# Recognition of bacterial NIF3 by a nanobody

The surface that this nanobody covers on the bacterial NGG1p interacting factor NIF3 combines loops rich in aromatic and acidic side chains with parts of several helices and strands. The structures and outcomes described here all come from computation, and none has been measured in an assay.

Target sequence: MYKFVFFIPEEYKENMKKSLFEAGAGKYENYDMCSFEVKGTGQFRPLTGSDPFLGKTGEMETVAEYRIEMLCSAEYIENVVEILLKEHPYEEPAYEIYKVYDKRIFQN

Starting nanobody: QWQLVESGGGLVQAGGSLRLSCTASGFSVSSVTMGWYRQTAGNEREWVAFIKRSGIANYADSVKGRFTISRDNAKNTVYLQMNSLKPEDTAVYYCATLDAIAFFSRTYWGQGTPVTVSS

Modelled complex:
Amino acid sequence: MYKFVFFIPEEYKENMKKSLFEAGAGKYENYDMCSFEVKGTGQFRPLTGSDPFLGKTGEMETVAEYRIEMLCSAEYIENVVEILLKEHPYEEPAYEIYKVYDKRIFQN
Amino acid sequence: QWQLVESGGGLVQAGGSLRLSCTASGFSVSSVTMGWYRQTAGNEREWVAFIKRSGIANYADSVKGRFTISRDNAKNTVYLQMNSLKPEDTAVYYCATLDAIAFFSRTYWGQGTPVTVSS
Repeated sequence: MYKFVFFIPEEYKENMKKSLFEAGAGKYENYDMCSFEVKGTGQFRPLTGSDPFLGKTGEMETVAEYRIEMLCSAEYIENVVEILLKEHPYEEPAYEIYKVYDKRIFQN
Repeated sequence: QWQLVESGGGLVQAGGSLRLSCTASGFSVSSVTMGWYRQTAGNEREWVAFIKRSGIANYADSVKGRFTISRDNAKNTVYLQMNSLKPEDTAVYYCATLDAIAFFSRTYWGQGTPVTVSS
């Protein structure tokens, strides 16, 4: 069982969620299309040696994005990542995969 | 200097077709995600289509099956072929770069090219 986390601007998020659910993310027991999302602010400051075409060196930039979470079984995780990379507007989108326990292991 | 110059906008009757062009200078259109957006008066800019470095294209639901994004690397130009146009497609169309670097999200916009679809 994995927790799949990615970041995406608002205008693309609903189409992305649909594609990831179709790829097998967000399924848990008798539920599907399961996700959690929160609007946030990303920030960065380009340093000397960064891409000279993006932002100004030494100036902090901010970006409004959503952090989106879905549970995903090992069966689907490779396909889910493939779909994210194909359909995300960024060439190198921010995403992370956490191995998580099924909470049922703590139940008698 | 990075520049994006849109062209090809105009007046067209409903059901007609139009091809927009976006020529880049200062960078290669094949090295970043390139996109088309549109804006009607009083509304936020909305995403229409983008084409990834790989050539994979993605479309907003409202234009799927009617619009096609493509690029010509030799001309450093991105196109939007718009078929079966509707009055709802009336907008100013903008070409844009999308973030090519993992944690940078900066969009550079052209000046826009107006499209009017008459009923």

Residues are numbered sequentially along each chain, without an antibody numbering scheme. Of the nanobody's binding loops, CDR1 and CDR2 meet the target stretch from Leu85 to Glu91, while CDR3 reaches target Phe44, Leu54, Glu61 and Tyr90. The framework rests against target Tyr12 and Phe53. Each mutant is made from and compared with the parent, meaning the best design so far, and every substitution is in the binder.

## CDR2 and the target's Leu85 to Glu91 stretch

Histidine in place of both Arg53 and Ser105 is predicted to weaken the interface greatly, and the parent stays. In the parent, Arg53 holds target Glu91 through a salt bridge and a backbone hydrogen bond, while the Ser105 hydroxyl in CDR3 bonds to target Tyr90. The mutant cannot be placed reliably, so its contacts are unknown and neither histidine can be singled out.

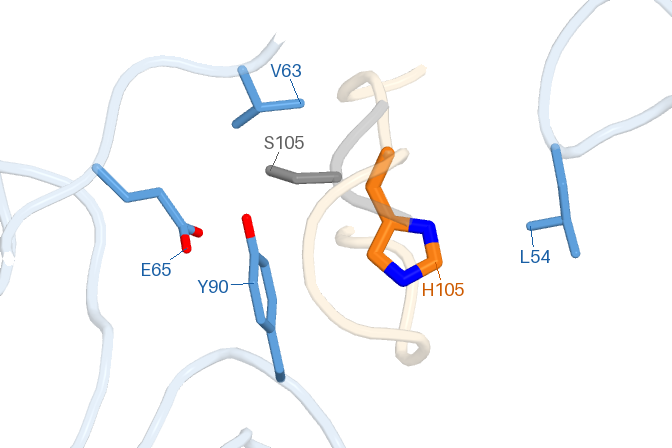
Histidine in place of Ser105, with the old side chain gray, the new one orange, and target Leu54, Val63, Glu65 and Tyr90 blue. Each close-up shows one of several predicted models, with close polar atoms joined by dashes; the text goes by what most predictions agree on, which may be fewer bonds.

When serine in place of Lys52 and aspartate in place of Leu98 are modelled, the complex is greatly destabilized, and both are dropped. Lys52 donates hydrogen bonds to the target backbone at Leu85, His88 and Tyr90, while Leu98 grazes target Tyr12 and Pro89. No dependable pose emerges, but serine is probably too short to reach those carbonyls, and aspartate may be ill suited to nonpolar neighbours.

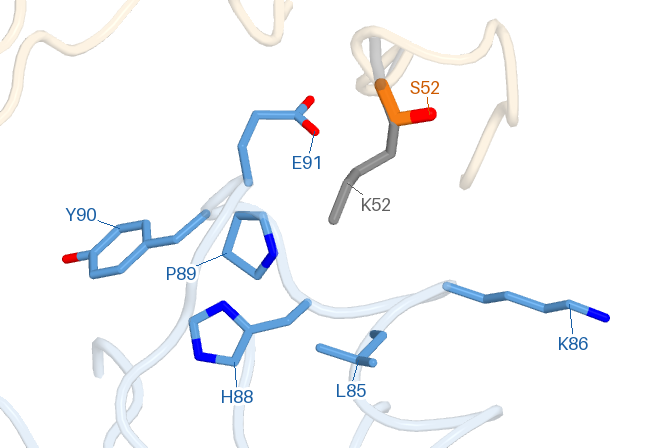
Serine in place of Lys52, laid onto the parent's pose beside target Leu85, His88 and Tyr90.

With phenylalanine in place of Ile56 and glycine in place of Ala100, predicted binding is stronger than the parent's, and this mutant becomes the parent. Ile56 lies against target Lys86, whereas the broader ring covers Glu87 too. Ala100 skims target Glu92, and glycine lightly meets Leu54, Tyr90 and Glu91 as well. Binder Tyr59 gains a backbone hydrogen bond to target Asn15, though binder Phe50 and Asn58 lose some packing. Wider coverage, a closer fit of CDR3, or both may account for the gain.

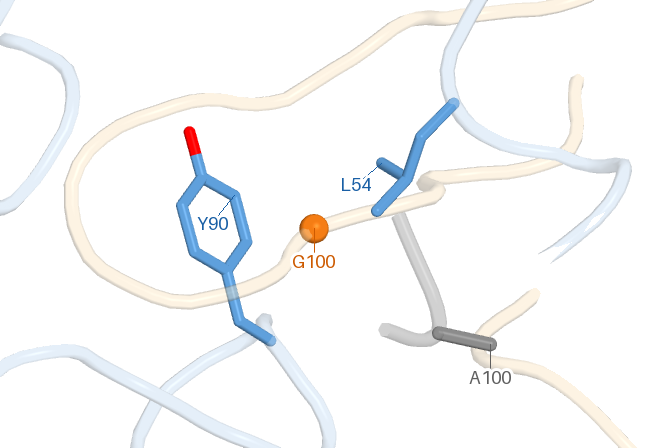
Glycine in place of Ala100 near target Leu54 and Tyr90, with the old binder laid onto the new pose.

## CDR1, CDR3 and the neighbouring loops and strands

For threonine in place of Ser28 and tyrosine in place of Val32, computed binding is steady, so the parent is kept. Neither residue at position 28 has a lasting target contact. Val32 rests on target Phe53, while tyrosine only brushes Asp51, Phe53 and Glu91. Binder Tyr108 gains contact with target Phe53, perhaps compensating.

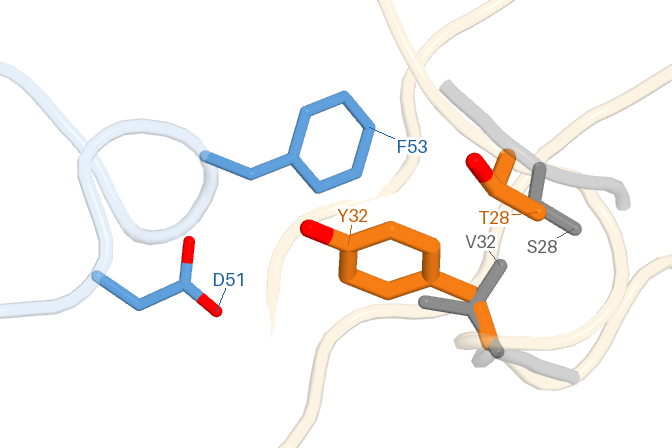
Tyrosine in place of Val32 and threonine in place of Ser28, with target Asp51 and Phe53.

The model indicates that arginine in place of Ile101 and leucine in place of Ala102 strengthen the interface, and both are carried forward. Position 101 trades packing against target Leu54 for packing against Asp51, and a positive charge plausibly suits this acidic neighbourhood. Leu102 keeps alanine's main-chain hydrogen bonds to the backbone of target Glu92 and Ala94. The contacts do not reveal how the credit divides.

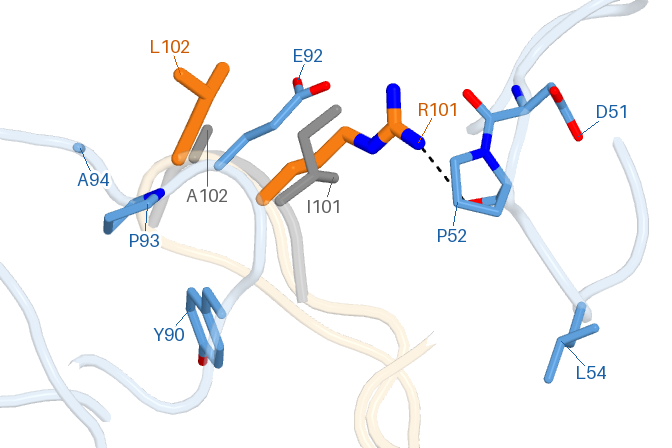
Arginine in place of Ile101 and leucine in place of Ala102, with target Asp51, Leu54, Glu92 and Ala94.

When leucine in place of Phe103 and isoleucine in place of Phe104 are modelled, the complex is destabilized, and the parent stands. Position 103 stays on target Phe7 but exchanges Gly42 for Ala94. Position 104 keeps target Phe44 and adds Leu54, yet loses its backbone hydrogen bond to Glu65. Binder Leu102 also loses its bond to target Ala94, suggesting that the aliphatic pair seats the loop less well.

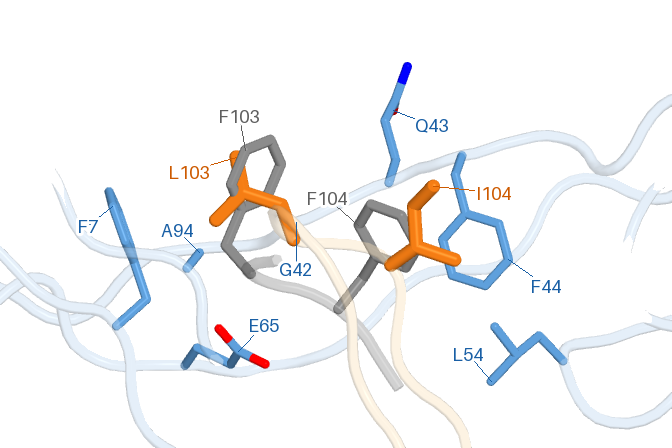
Leucine in place of Phe103 and isoleucine in place of Phe104, with target Phe7, Phe44, Glu65 and Ala94.

The mutant with valine in place of Thr97 and tyrosine in place of Leu102 is expected to bind on par with the parent, and is set aside. Valine reaches target Phe53, where threonine has no regular partner. Tyrosine preserves the backbone bonds to target Glu92 and Ala94 and leans on Ala94, but binder Leu98 leaves target Pro89. Position 102 appears to work largely through its main chain.

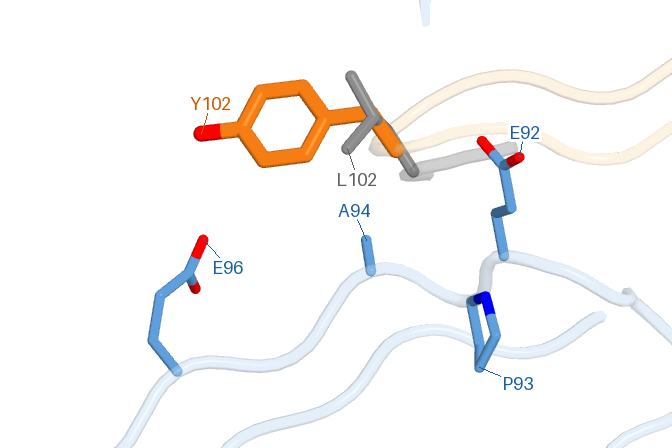
Tyrosine in place of Leu102, with target Glu92, Pro93, Ala94 and Glu96.

## Around target Tyr90 and Glu91

For serine in place of Arg53 and threonine in place of Ala57, predicted binding is about level, and the parent remains. Serine gives up the salt bridge to target Glu91 but hydrogen-bonds to it through both side chain and backbone, and binder Thr33 adds a backbone bond to the same glutamate. Position 57 has no persistent contact either way. The salt bridge seems dispensable when other donors satisfy the carboxylate.

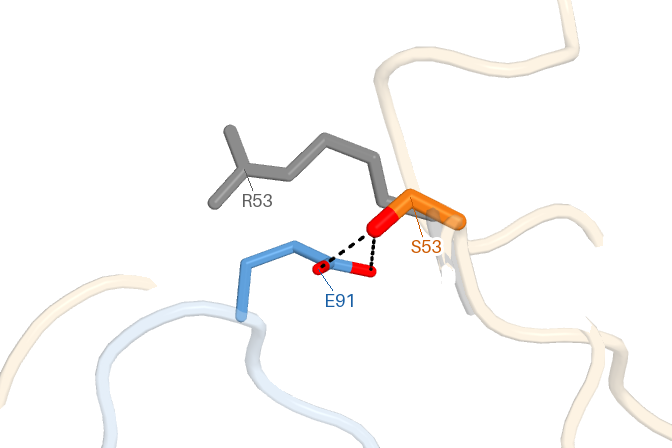
Serine in place of Arg53, beside target Glu91.

Leucine in place of Ser31 and isoleucine in place of Gly100 weaken the modelled interface and are discarded. Position 31 engages the target in neither form. Glycine sits lightly against target Tyr90, Glu91 and Glu92, isoleucine against Tyr90 alone. Binder Leu98 loses its packing with target Pro89 and Tyr90, and binder Asp99 with target Phe53, as though the branched side chain displaces its neighbours.

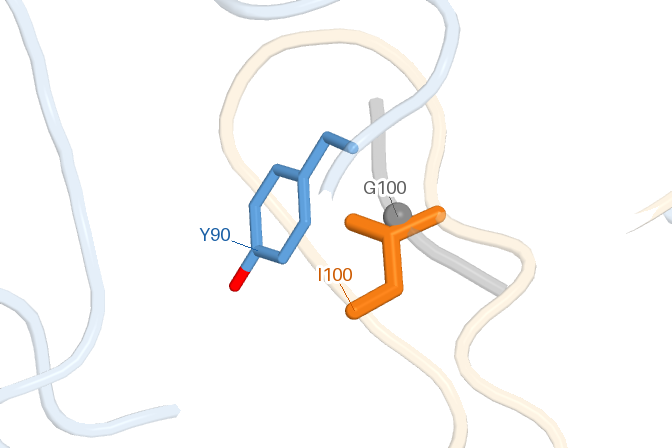
Isoleucine in place of Gly100, beside target Tyr90.

Modelling histidine in place of Lys52 and tyrosine in place of Phe103 gives a less stable complex, so the parent is retained. Histidine stays loosely near the target loop but makes none of lysine's bonds to its backbone, and binder Arg53 loses its backbone bond to target Glu91. Tyr103 keeps target Phe7 while trading Gly42 for Ala94. The missing lysine is the likelier cause, although neither substitution is tested alone.

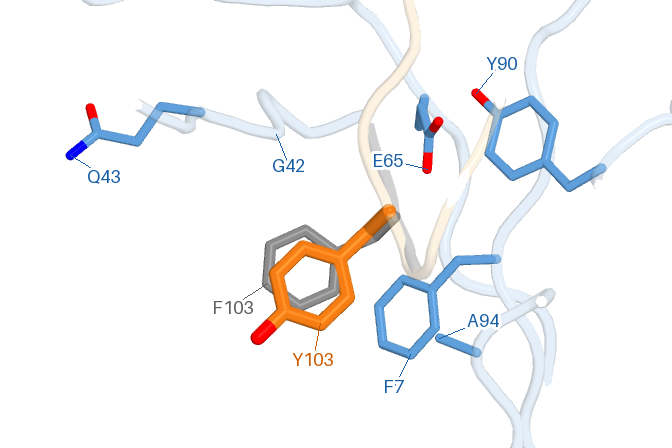
Tyrosine in place of Phe103, with target Phe7, Gly42 and Ala94.

## The central stretch of CDR3

With tryptophan in place of Leu98 and phenylalanine in place of Asp99, computed binding is weaker than the parent's, and neither is kept. Tryptophan retains leucine's packing with target Tyr12, Pro89 and Tyr90 and adds a hydrogen bond to the Pro89 backbone. Phenylalanine lies against target Phe53 and Leu54 but lacks aspartate's bond to the Leu54 backbone. That loss, or the bulk of adjacent rings, may outweigh the added contacts.

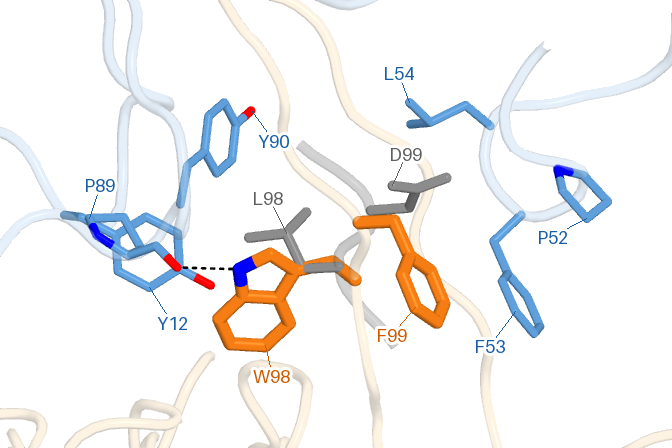
Tryptophan in place of Leu98 and phenylalanine in place of Asp99, with target Tyr12, Phe53, Leu54, Pro89 and Tyr90.

For leucine in place of Phe103 and valine in place of Phe104, predicted binding is lower, leaving the parent unchanged. Leucine holds target Phe7 but releases Gly42. Valine, like isoleucine before it, meets target Phe44 and Leu54 without the backbone bond to Glu65, and binder Asp99 loses its bond to target Leu54. Removing both rings again seems to unsettle the loop.

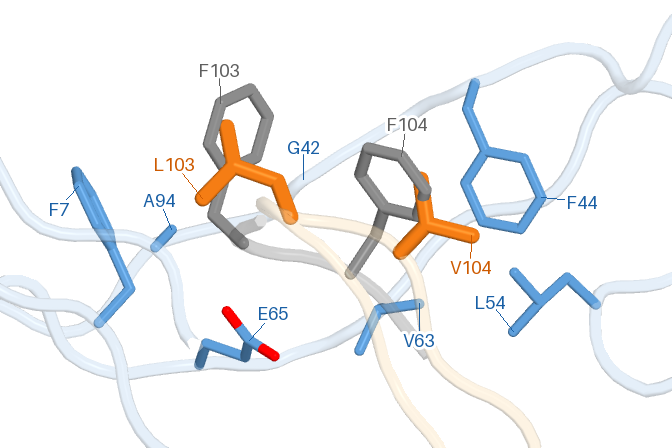
Leucine in place of Phe103 and valine in place of Phe104, with target Phe7, Phe44, Leu54 and Glu65.

According to the model, arginine in place of Gly100 and tryptophan in place of Arg101 weaken the interface, and the parent stays. Arg100 gains a salt bridge and a hydrogen bond with target Glu92, but Trp101 abandons target Asp51 and merely grazes Phe44. As with isoleucine at position 100, binder Leu98 loses its hold on target Pro89 and Tyr90. A large side chain here may cost more than its own contacts repay.

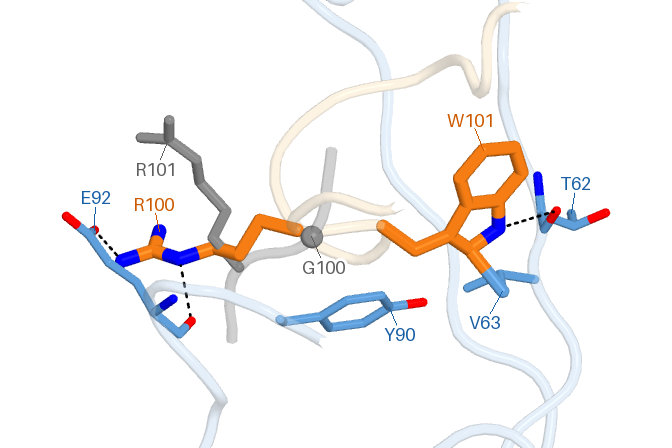
Arginine in place of Gly100 and tryptophan in place of Arg101 near target Val63, Tyr90 and Glu92, with the old binder laid onto the new pose.

## The flanks of the site and the far end of CDR3

When tyrosine is modelled in place of both Val32 and Thr107, the complex is stabilized, and this mutant becomes the parent. Val32 only skims target Glu91, and Thr107 has no settled partner. The longer tyrosines form hydrogen bonds, Tyr32 to target Asp51 and Tyr107 to target Tyr12. Binder Arg106 gains a bond to the target Leu54 backbone as binder Asp99 loses its own. Tyr32 brought no gain in an earlier mutant, which hints at Tyr107, but it lacked the Asp51 bond there, so both may contribute.

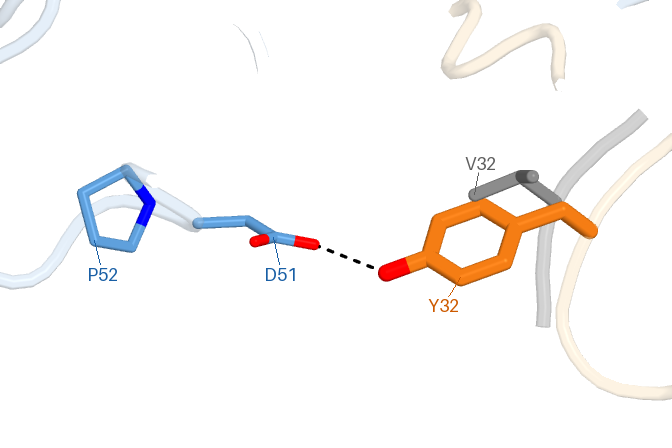
Tyrosine in place of Val32, with target Asp51 and Pro52.

The mutant with leucine in place of Phe56 and asparagine in place of Tyr108 is predicted to bind more weakly than the parent, and is dropped. Leucine still meets target Lys86 and Glu87, and asparagine still meets target Phe53, so the local contacts do not explain the decline. The smaller side chains may bury less surface, and elsewhere binder Phe104 loses its backbone bond to target Glu65.

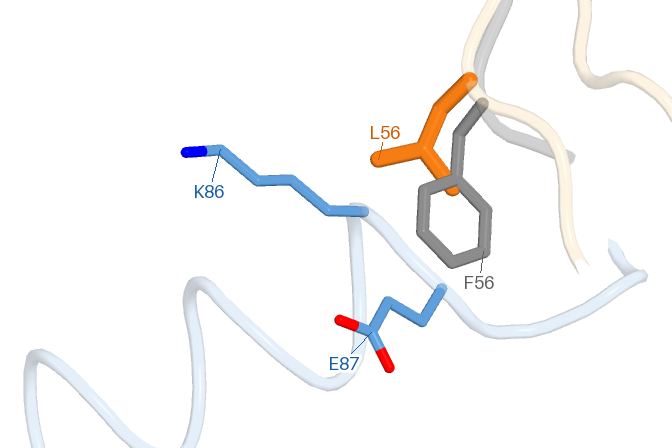
Leucine in place of Phe56, with target Lys86 and Glu87.

For phenylalanine in place of Ser105 and leucine in place of Tyr107, computed binding is lower, and the parent is kept. Phenylalanine spreads over target Pro9, Val63 and Tyr90 but forfeits serine's hydrogen bond to Tyr90. Leucine loses the bond to target Tyr12 and only brushes Leu54. Added nonpolar contact apparently fails to replace the hydroxyl groups.

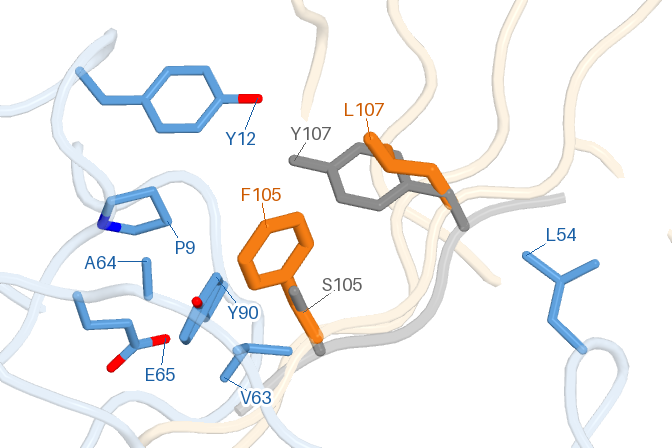
Phenylalanine in place of Ser105 and leucine in place of Tyr107, with target Pro9, Tyr12, Leu54, Val63 and Tyr90.

Methionine in place of both Leu98 and Tyr108 leaves the predicted interface about as strong, and the parent remains. Met98 covers target Pro89 and Tyr90 as leucine does, and Met108 takes over tyrosine's contact with target Phe53. A flexible, nonpolar side chain seems adequate at both sites.

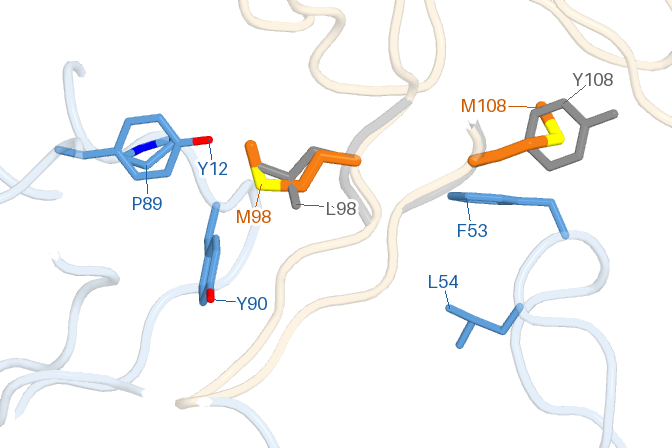
Methionine in place of Leu98 and Tyr108, with target Phe53, Pro89 and Tyr90.

When asparagine in place of Phe103 and tyrosine in place of Phe104 are modelled, the stability of the complex is little affected, and neither is adopted. Asparagine exchanges packing against target Phe7 for a hydrogen bond to Glu65. Tyrosine keeps a ring on target Phe44, though it loses Val63 and the backbone bond to Glu65. Set beside the aliphatic pairs, this suggests that position 103 can do without a ring if it finds a polar partner or if position 104 stays aromatic.

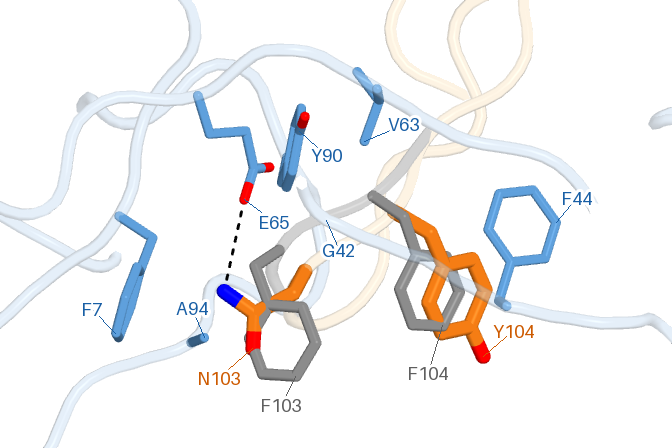
Asparagine in place of Phe103 and tyrosine in place of Phe104, with target Phe7, Phe44, Val63 and Glu65.

With lysine in place of Arg53 and methionine in place of Arg106, expected binding is on par with that of the parent, which is retained. Lysine keeps the packing and backbone bond with target Glu91, without the salt bridge. Methionine stays on target Phe44 but gives up arginine's contacts with Leu54 and Glu61. Neither arginine appears essential.

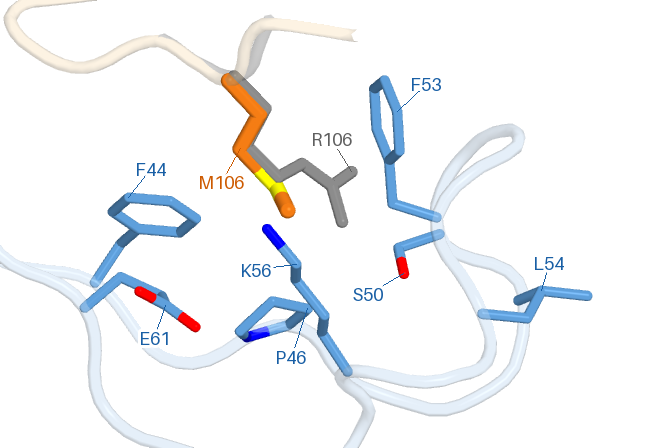
Methionine in place of Arg106, with target Phe44, Leu54 and Glu61.

## The interface as a whole

The best design overall carries Tyr32, Phe56, Gly100, Arg101, Leu102 and Tyr107. Its interface is modelled with confidence, and its predicted binding is far better than that of the starting nanobody.

Final nanobody: QWQLVESGGGLVQAGGSLRLSCTASGFSVSSYTMGWYRQTAGNEREWVAFIKRSGFANYADSVKGRFTISRDNAKNTVYLQMNSLKPEDTAVYYCATLDGRLFFSRYYWGQGTPVTVSS

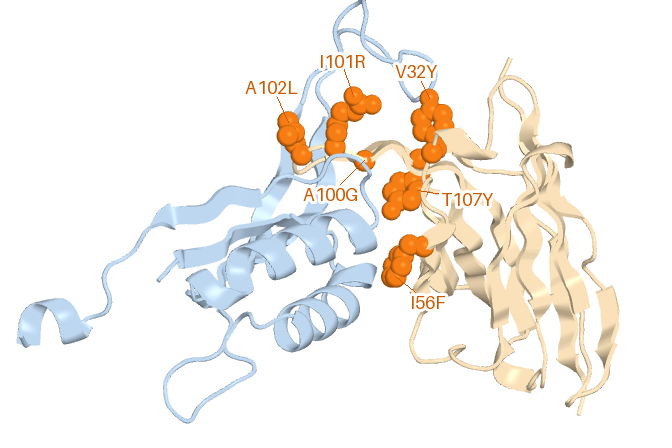
The whole final complex, with the target pale blue, the binder pale orange and the side chains that differ from the start as orange spheres.

Because the substitutions come in pairs, preferences at single positions are inferences. Along the target stretch from Leu85 to Ala94, the predictions favor a binder that satisfies the backbone: lysine at 52 to reach the carbonyls, glycine at 100 to allow a close approach, and main-chain pairing at 102. They also favor a small hydroxyl side chain at 105 for target Tyr90, and hydrogen bonding from 53 to target Glu91, with or without a charge.

Around this centre, they favor aromatic rings at binder positions 56 and 104, against target Lys86 and Glu87 and against target Phe44 respectively. Leucine or methionine suits position 98, and tyrosine or methionine suits 108. Tyrosines at 32 and 107 reach target Asp51 and Tyr12, and arginine at 101 plausibly complements the acidic surface. The predictions disfavor replacing Lys52, adding bulk at 100 or 105, placing large rings at both 98 and 99, and making both 103 and 104 aliphatic, even where such changes bring new contacts.